# Mutating a minibinder against a folate pathway diphosphokinase

The target is 2-amino-4-hydroxy-6-hydroxymethyldihydropteridine diphosphokinase from Lactobacillaceae, an enzyme of folate biosynthesis. The site consists of one face of a helix, together with nearby loops and a short stretch of strand.

Target sequence: MHTAYLSIGANMGNKLANLQQAIAELQQNDQINILKVSKYYQTAPVGGVVQDDFLNGALKLETSLTPQALLAVIHSIEKAGHRVRKVHWGPRTIDLDIIFFDQQTIATQSLTIPHPEAFNRRFVLVPLLDVLAEDEPYYDQVTQALAALGESQRLEEFNGV

Starting binder, 63 residues: SWKRRYFEEFEELLEEMEEVFAEKGQENVFEAFIEMLLEEESEEDFEEVFEAMVEMYEMLKAQ

Folding the sequences together gives this model.
């Protein structure tokens, strides 16, 4: 059994419904058990203007899958969302990324864990804190990366409406 | 190329894996594995993905 942390994002259509569908599809896999789901976040307005159209969250899950098999499941879910909207057209309705997989370091052409851009992205790090306890691996690294970002990329909680 | 020989050498296994993935409602995951294999340019990394696919096949088969 492995512990993995995913970043999830949606920027098309009903964003909340798209994130909830992706979570449901992950949970349909018998080798995956979702342990925690973060709050959802969006970019804070600047001068009352919303700056970006993504809704972001994070998941903590338990799995018997290898990192590469989990990636294959993720890819299948991302493609399924595309087909529901249209066949072979348009951008994806959801993005799923593996951020951490146990304390493993993986560096292949198709898979890098920890995710190489995670520590530079507040929209990844803020939701991750909802699903990391203070005594878990990576908690300190996430909090240190957030401190290094300062006030850039400010987020606010999404309230469901 | 070394990929072509790999797919030819393991053709019967790949066909059986496809059937088992499909029987368990996981055909899209099998397709995702094949795409990952086709994208790998390193034989070592390719073998890691292939081994992961075989490992998942064995788990599905044992269900």
């Amino acid at each position: 059994m492995h512990t993995a942390y995913l970043s999830i994002g949606a920027n098309m259509g009903n964003k909340l419904a798209n994130l909830q569908q992706a979570i449901a599809e992950l949970q349909q896999n018998d080798q995956i058990n979702i342990l925690k789901v973060s709050k959802y976040y969006q970019t804070a307005p600047v001068g009352g203007v919303v700056q970006d159209d993504f809704l972001n969250g994070a998941l903590k899950l338990e799995t018997s899958l290898t990192p590469q098999a989990l990636l294959a499941v993720i890819h299948s879910i991302e493609k399924a969302g595309h087909r529901v909207r249209k066949v072979h057209w348009g951008p994806r309705t959801i993005d799923l990324d593996i951020i951490f997989f146990d304390q493993q370091t993986i560096a292949t052409q198709s898979l890098t864990i920890p995710h190489p851009e995670a520590f530079n992205r507040r929209f990844v790090l803020v939701p991750l804190l909802d699903v990391l306890a203070e005594d878990e691996p990576y908690y300190d690294q996430v909090t240190q990366a957030l401190a290094a970002l300062g006030e850039s990329q400010r987020l606010e909680e999404f309230n469901g409406v | 190329s070394w990929k072509r020989r790999y797919f030819e050498e393991f053709e019967e296994l790949l066909e059986e894996m496809e059937e088992v993935f499909a029987e368990k409602g996981q055909e899209n995951v099998f397709e995702a594995f094949i795409e990952m294999l086709l994208e790998e340019e390193s034989e070592e990394d390719f073998e890691e993905v292939f081994e992961a696919m075989v490992e998942m096949y064995e788990m599905l088969k044992a269900q």

On the target helix, Ala69, Leu71, Ala72 and Val73 offer a nonpolar patch, with positively charged Lys79 and Arg83 farther along. Target residues Thr108, Gln109 and Ser110 form a polar edge. The binder lays its second helix against the target helix, while the following loop and third helix supply further contacts.

All structures and binding outcomes described here are computed predictions, not measurements. Each trial mutates the working design, initially the starting binder, and a mutation is kept only if it improves the prediction.

## Trial 1: p.Val29Arg

Val29, in the binder's second helix, rests against target Ala72 and Val73. With arginine in its place, predicted binding is reduced, and the binder cannot be placed reliably on the target. A long, charged side chain probably fits poorly where a compact one meets nonpolar surface.

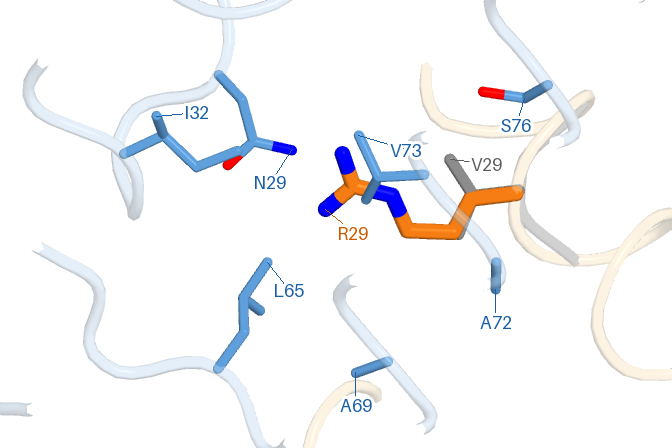
The p.Val29Arg variant laid onto the earlier design's pose, with the old side chain gray, the new one orange, and target Asn29, Ile32, Leu65, Ala69, Ala72, Val73 and Ser76 blue. In every panel, a dashed line is a polar contact in that particular model; the text follows the consensus of the predictions, so the two can differ.

## Trial 2: p.Val49Ala

Binder Val49, in the third helix, only grazes target Gln68. Shortening it to alanine has a negative predicted effect and leaves the binding geometry uncertain. So marginal a contact hardly explains the loss; valine may instead help hold the binder's helices together.

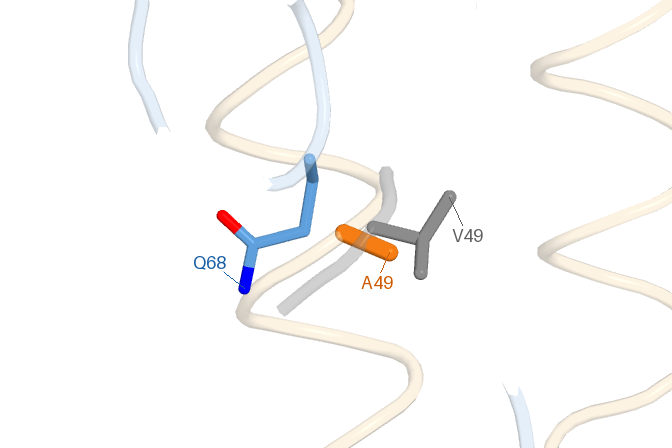
The p.Val49Ala mutation beside target Gln68.

## Trial 3: p.Phe33Leu

Phe33, in the binder's second helix, covers target Gln68, Ala69 and Ala72. The leucine variant scores below the working design. No dependable bound arrangement emerges, perhaps because leucine cannot cover these small alanines as fully as a broad aromatic ring does.

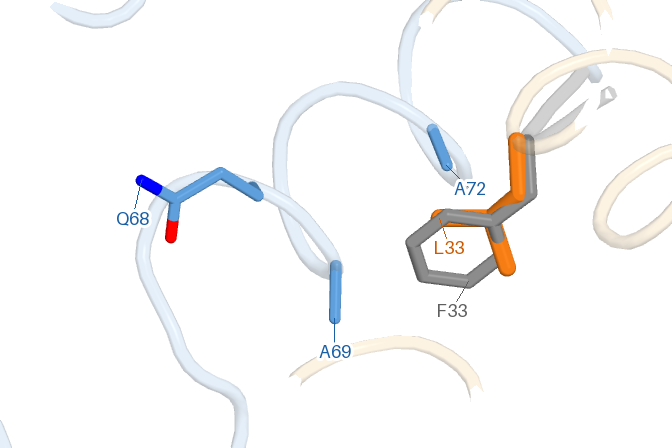
The p.Phe33Leu mutation with target Gln68, Ala69 and Ala72.

## Trial 4: p.Leu14Ile

Leu14 lies in the binder's first helix and makes no consistent contact with the target. When it becomes isoleucine, predicted affinity rises, and the mutation is kept. Ile14 has no regular target partner either, so contacts do not explain the gain. Altered packing within the binder is one possibility.

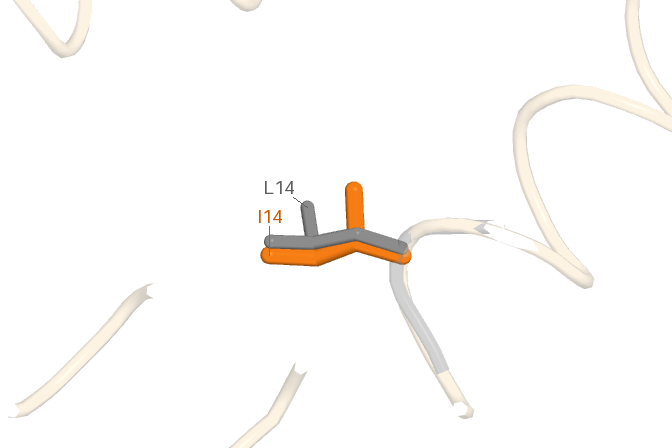
The p.Leu14Ile mutation, with no target residue near enough to draw.

## Trial 5: p.Glu48Leu

Binder Glu48, in the third helix, brushes target Gln68 and Thr108. With leucine here, the modelled interaction gets stronger, and Leu48 joins the working design. It makes the same faint contacts, which leaves the cause open. Removing a charge may ease the cost of shedding water at the rim, and leucine also suits a helix.

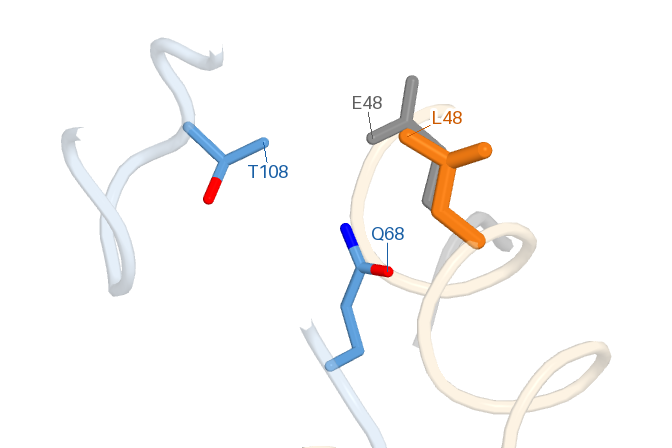
The p.Glu48Leu mutation near target Gln68 and Thr108.

## Trial 6: p.Ala32Asn

Ala32, in the binder's second helix, sits against target Ala72. Substituting asparagine makes predicted affinity fall sharply, and the complex is no longer well defined. Opposed alanines let helices approach closely, so a larger amide probably lacks both room and hydrogen bond partners.

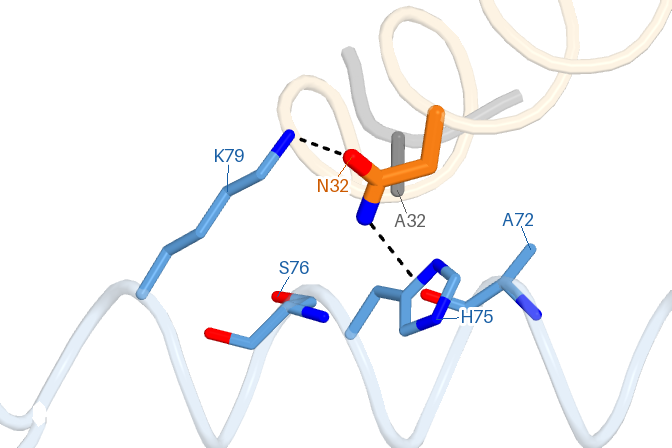
The p.Ala32Asn mutation with target Ala72, His75, Ser76 and Lys79.

## Trial 7: p.Val29Trp

Binder Val29, still against target Ala72 and Val73, is changed to tryptophan. The predicted effect is strongly negative, with no trustworthy placement of the binder. Tryptophan is largely nonpolar, so this result and the arginine result together suggest a limit on size.

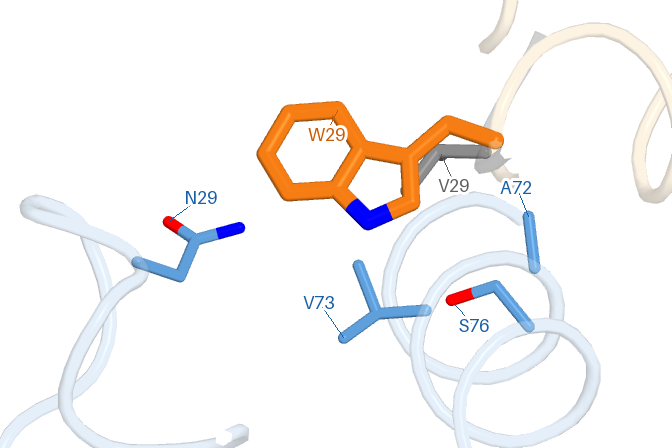
The p.Val29Trp mutation with target Asn29, Ala72, Val73 and Ser76.

## Trial 8: p.Asn28Asp

Asn28, in the binder's second helix, forms a hydrogen bond with target Arg83. With aspartate, predicted binding is improved, and the mutation is carried forward. The contact becomes a salt bridge. Aspartate has nearly the shape of asparagine, so the benefit likely comes from setting a negative charge opposite the arginine.

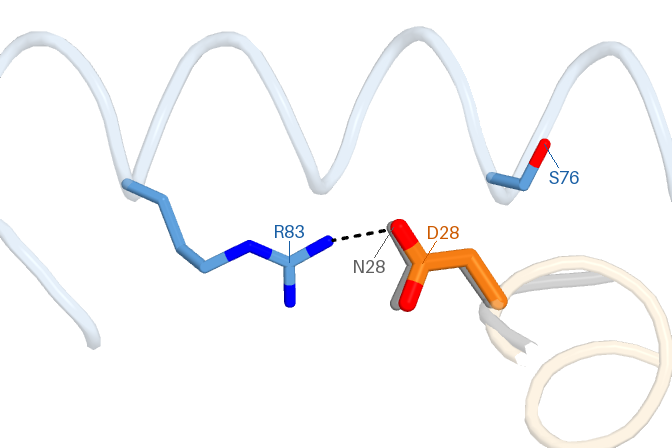
The p.Asn28Asp mutation beside target Ser76 and Arg83.

## Trial 9: p.Asp28Ile

Isoleucine now replaces binder Asp28, the partner of target Arg83. This variant scores far below the working design. Ile28 lies against target Ser76, Lys79 and Arg83 but cannot form the salt bridge. Binder Asp45 also loses a hydrogen bond to the backbone of target Gln109. Nonpolar contact seems a poor substitute for charge pairing at this basic end of the site.

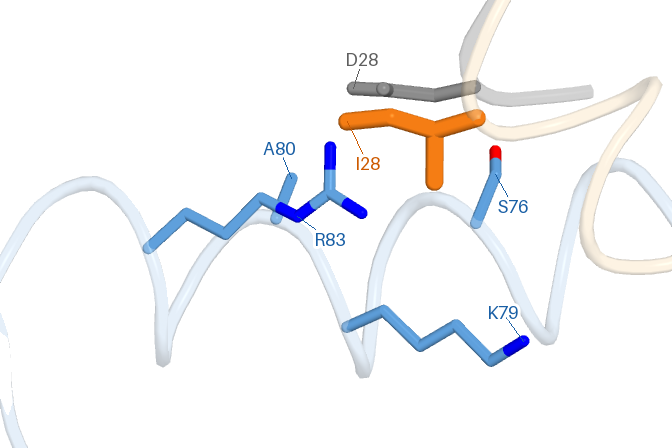
The p.Asp28Ile mutation with target Ser76, Lys79, Ala80 and Arg83.

## Trial 10: p.Met59Lys

Met59, in the binder's third helix, lightly contacts target Gln31, Ser64 and Leu65. On mutation to lysine, the modelled interaction gets weaker. Lys59 does form a hydrogen bond to the backbone of target Ser64, but this may not repay the cost of drawing a charged group partly out of water.

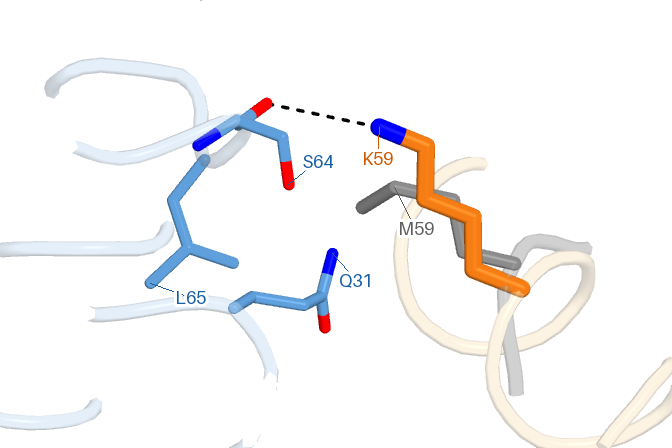
The p.Met59Lys mutation near target Gln31, Ser64 and Leu65.

## Trial 11: p.Val29Ile

Changing binder Val29 to isoleucine adds a single carbon next to target Ala72 and Val73. Predicted binding is greatly reduced, although Ile29 meets the same residues.

Elsewhere, binder Asp28 gains contact with target Ser76, and binder Glu40 gains hydrogen bonds to target Thr108 and the Gln109 backbone. Binder Glu41 and Asp45 lose their hydrogen bonds to that glutamine. Even a little extra bulk may shift how the helix sits, consistent with the losses for arginine and tryptophan.

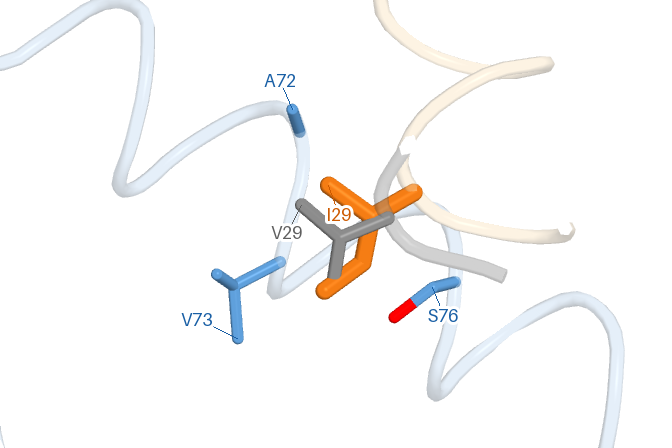
The p.Val29Ile mutation with target Ala72, Val73 and Ser76.

## Trial 12: p.Glu41Ile

Glu41, in the loop after the binder's second helix, leans on target Gln109 and hydrogen bonds to it through its own backbone. With isoleucine, predicted affinity falls steeply, and the binder's position becomes uncertain. A nonpolar side chain branched close to the backbone may disfavor the loop shape that fits this polar edge.

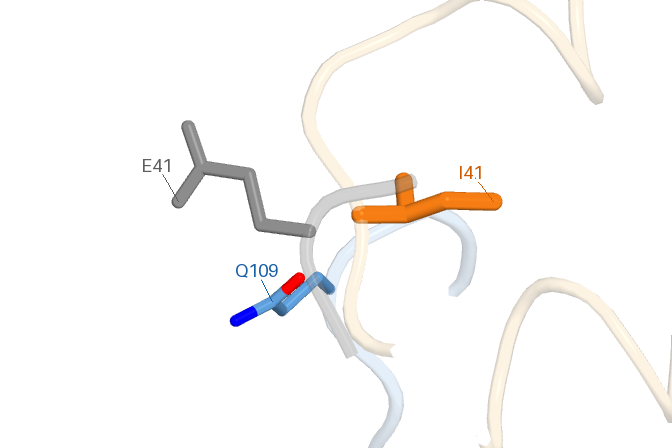
The p.Glu41Ile mutation beside target Gln109.

## Trial 13: p.Asp45Ser

Binder Asp45, in the third helix, contacts target Thr108 and hydrogen bonds to the backbone of target Gln109. Serine here has a large negative predicted effect. It keeps the Thr108 contact but not the hydrogen bond, and binder Met56 loses contact with target Leu65. The shorter, neutral side chain may anchor the third helix less well.

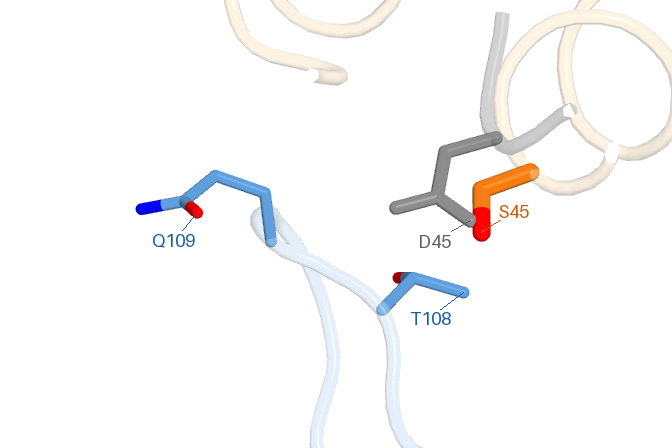
The p.Asp45Ser mutation with target Thr108 and Gln109.

## Trial 14: p.Met56Phe

Met56, in the binder's third helix, rests on target Leu65. With phenylalanine, the modelled interaction gets much weaker. The ring reaches target Val73 as well as Leu65. Binder Asp28 gains contact with target Ser76, as do binder Met36 and Glu39 with target Ser110, while binder Glu41 and Asp45 lose their hydrogen bonds to target Gln109. The ring may force an adjustment that added packing alone cannot repay.

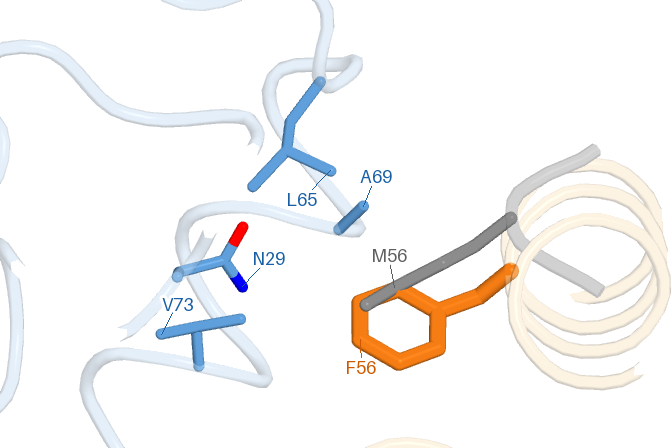
The p.Met56Phe mutation with target Asn29, Leu65, Ala69 and Val73.

## Trial 15: p.Met56Tyr

Binder Met56, against target Leu65, is next replaced by tyrosine. The variant scores above the working design and takes its place. Tyr56 contacts target Leu65 and Val73, as phenylalanine does, and also forms a hydrogen bond to target Asn29.

Binder Asp28 gains contact with target Ser76, binder Met36 exchanges target His75 for Ser110, and binder Glu40 gains a hydrogen bond to target Thr108. The bonds from binder Glu41 and Asp45 to target Gln109 disappear again, so their loss alone cannot explain the phenylalanine result. The two rings differ only by a hydroxyl, making its bond to Asn29 the likeliest advantage.

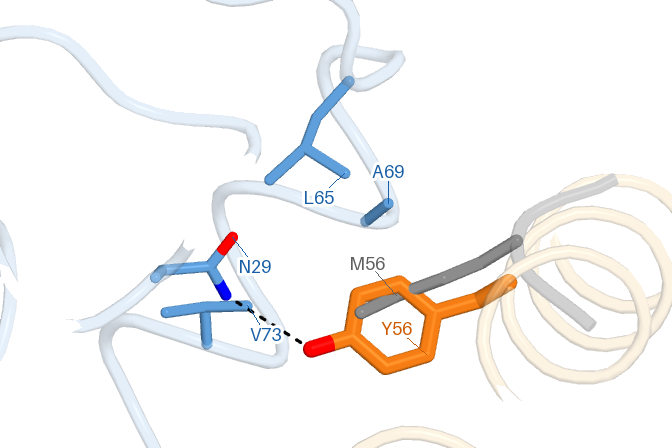
The p.Met56Tyr mutation with target Asn29, Leu65, Ala69 and Val73.

## Trial 16: p.Glu35His

Glu35, in the binder's second helix, forms a salt bridge with target Lys79. Predicted binding is reduced when histidine replaces it. His35 finds no lasting target contact, and binder Asp28 now pairs with Lys79. A separate acidic partner for each basic residue appears to serve better than a shared one.

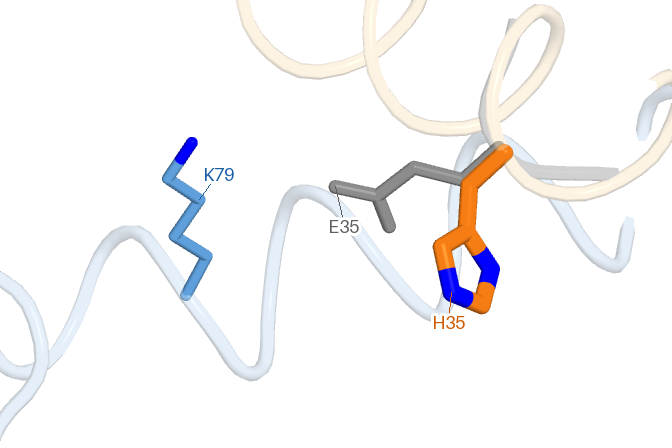
The p.Glu35His mutation beside target Lys79.

## The resulting design

The best design overall comes from trial 15 and carries p.Leu14Ile, p.Asn28Asp, p.Glu48Leu and p.Met56Tyr. It scores far above the starting binder, and its interface is predicted with confidence.

Final sequence: SWKRRYFEEFEELIEEMEEVFAEKGQEDVFEAFIEMLLEEESEEDFELVFEAMVEYYEMLKAQ

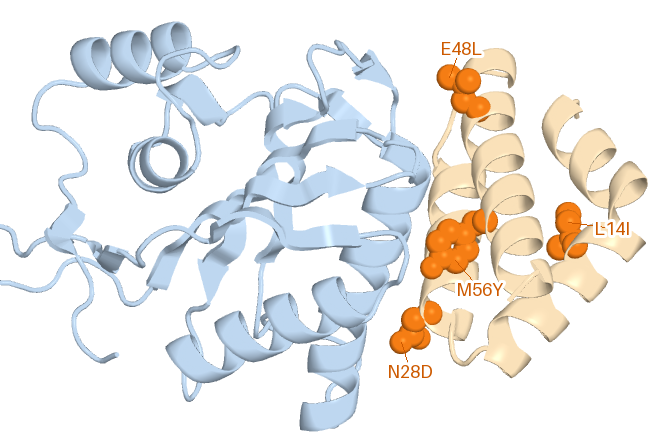
The whole final complex, with the target pale blue, the binder pale orange, and side chains that differ from the start as orange spheres.

## What this target wants from a binder

The predictions favor a closely fitted nonpolar center over target Ala69, Ala72 and Val73. In the binder, that means valine at position 29, alanine at 32 and phenylalanine at 33, alongside the untested Met36. Extra bulk at 29, a larger polar group at 32 and a smaller aliphatic side chain at 33 are all disfavored.

Around this center, the predictions reward matched polar partners. Acidic binder residues at 28 and 35 pair with target Arg83 and Lys79, respectively. Binder Tyr56 covers target Leu65 and Val73 while bonding to target Asn29, and the same ring without its hydroxyl fares far worse. Binder Glu39, Glu40, Glu41 and Asp45 line the target edge from Thr108 to Ser110, where isoleucine at 41 and serine at 45 carry large predicted penalties.

Beyond the main contacts, the predictions favor binder Ile14 and Leu48, for reasons that remain uncertain, and argue against shrinking Val49 or replacing Met59 with lysine.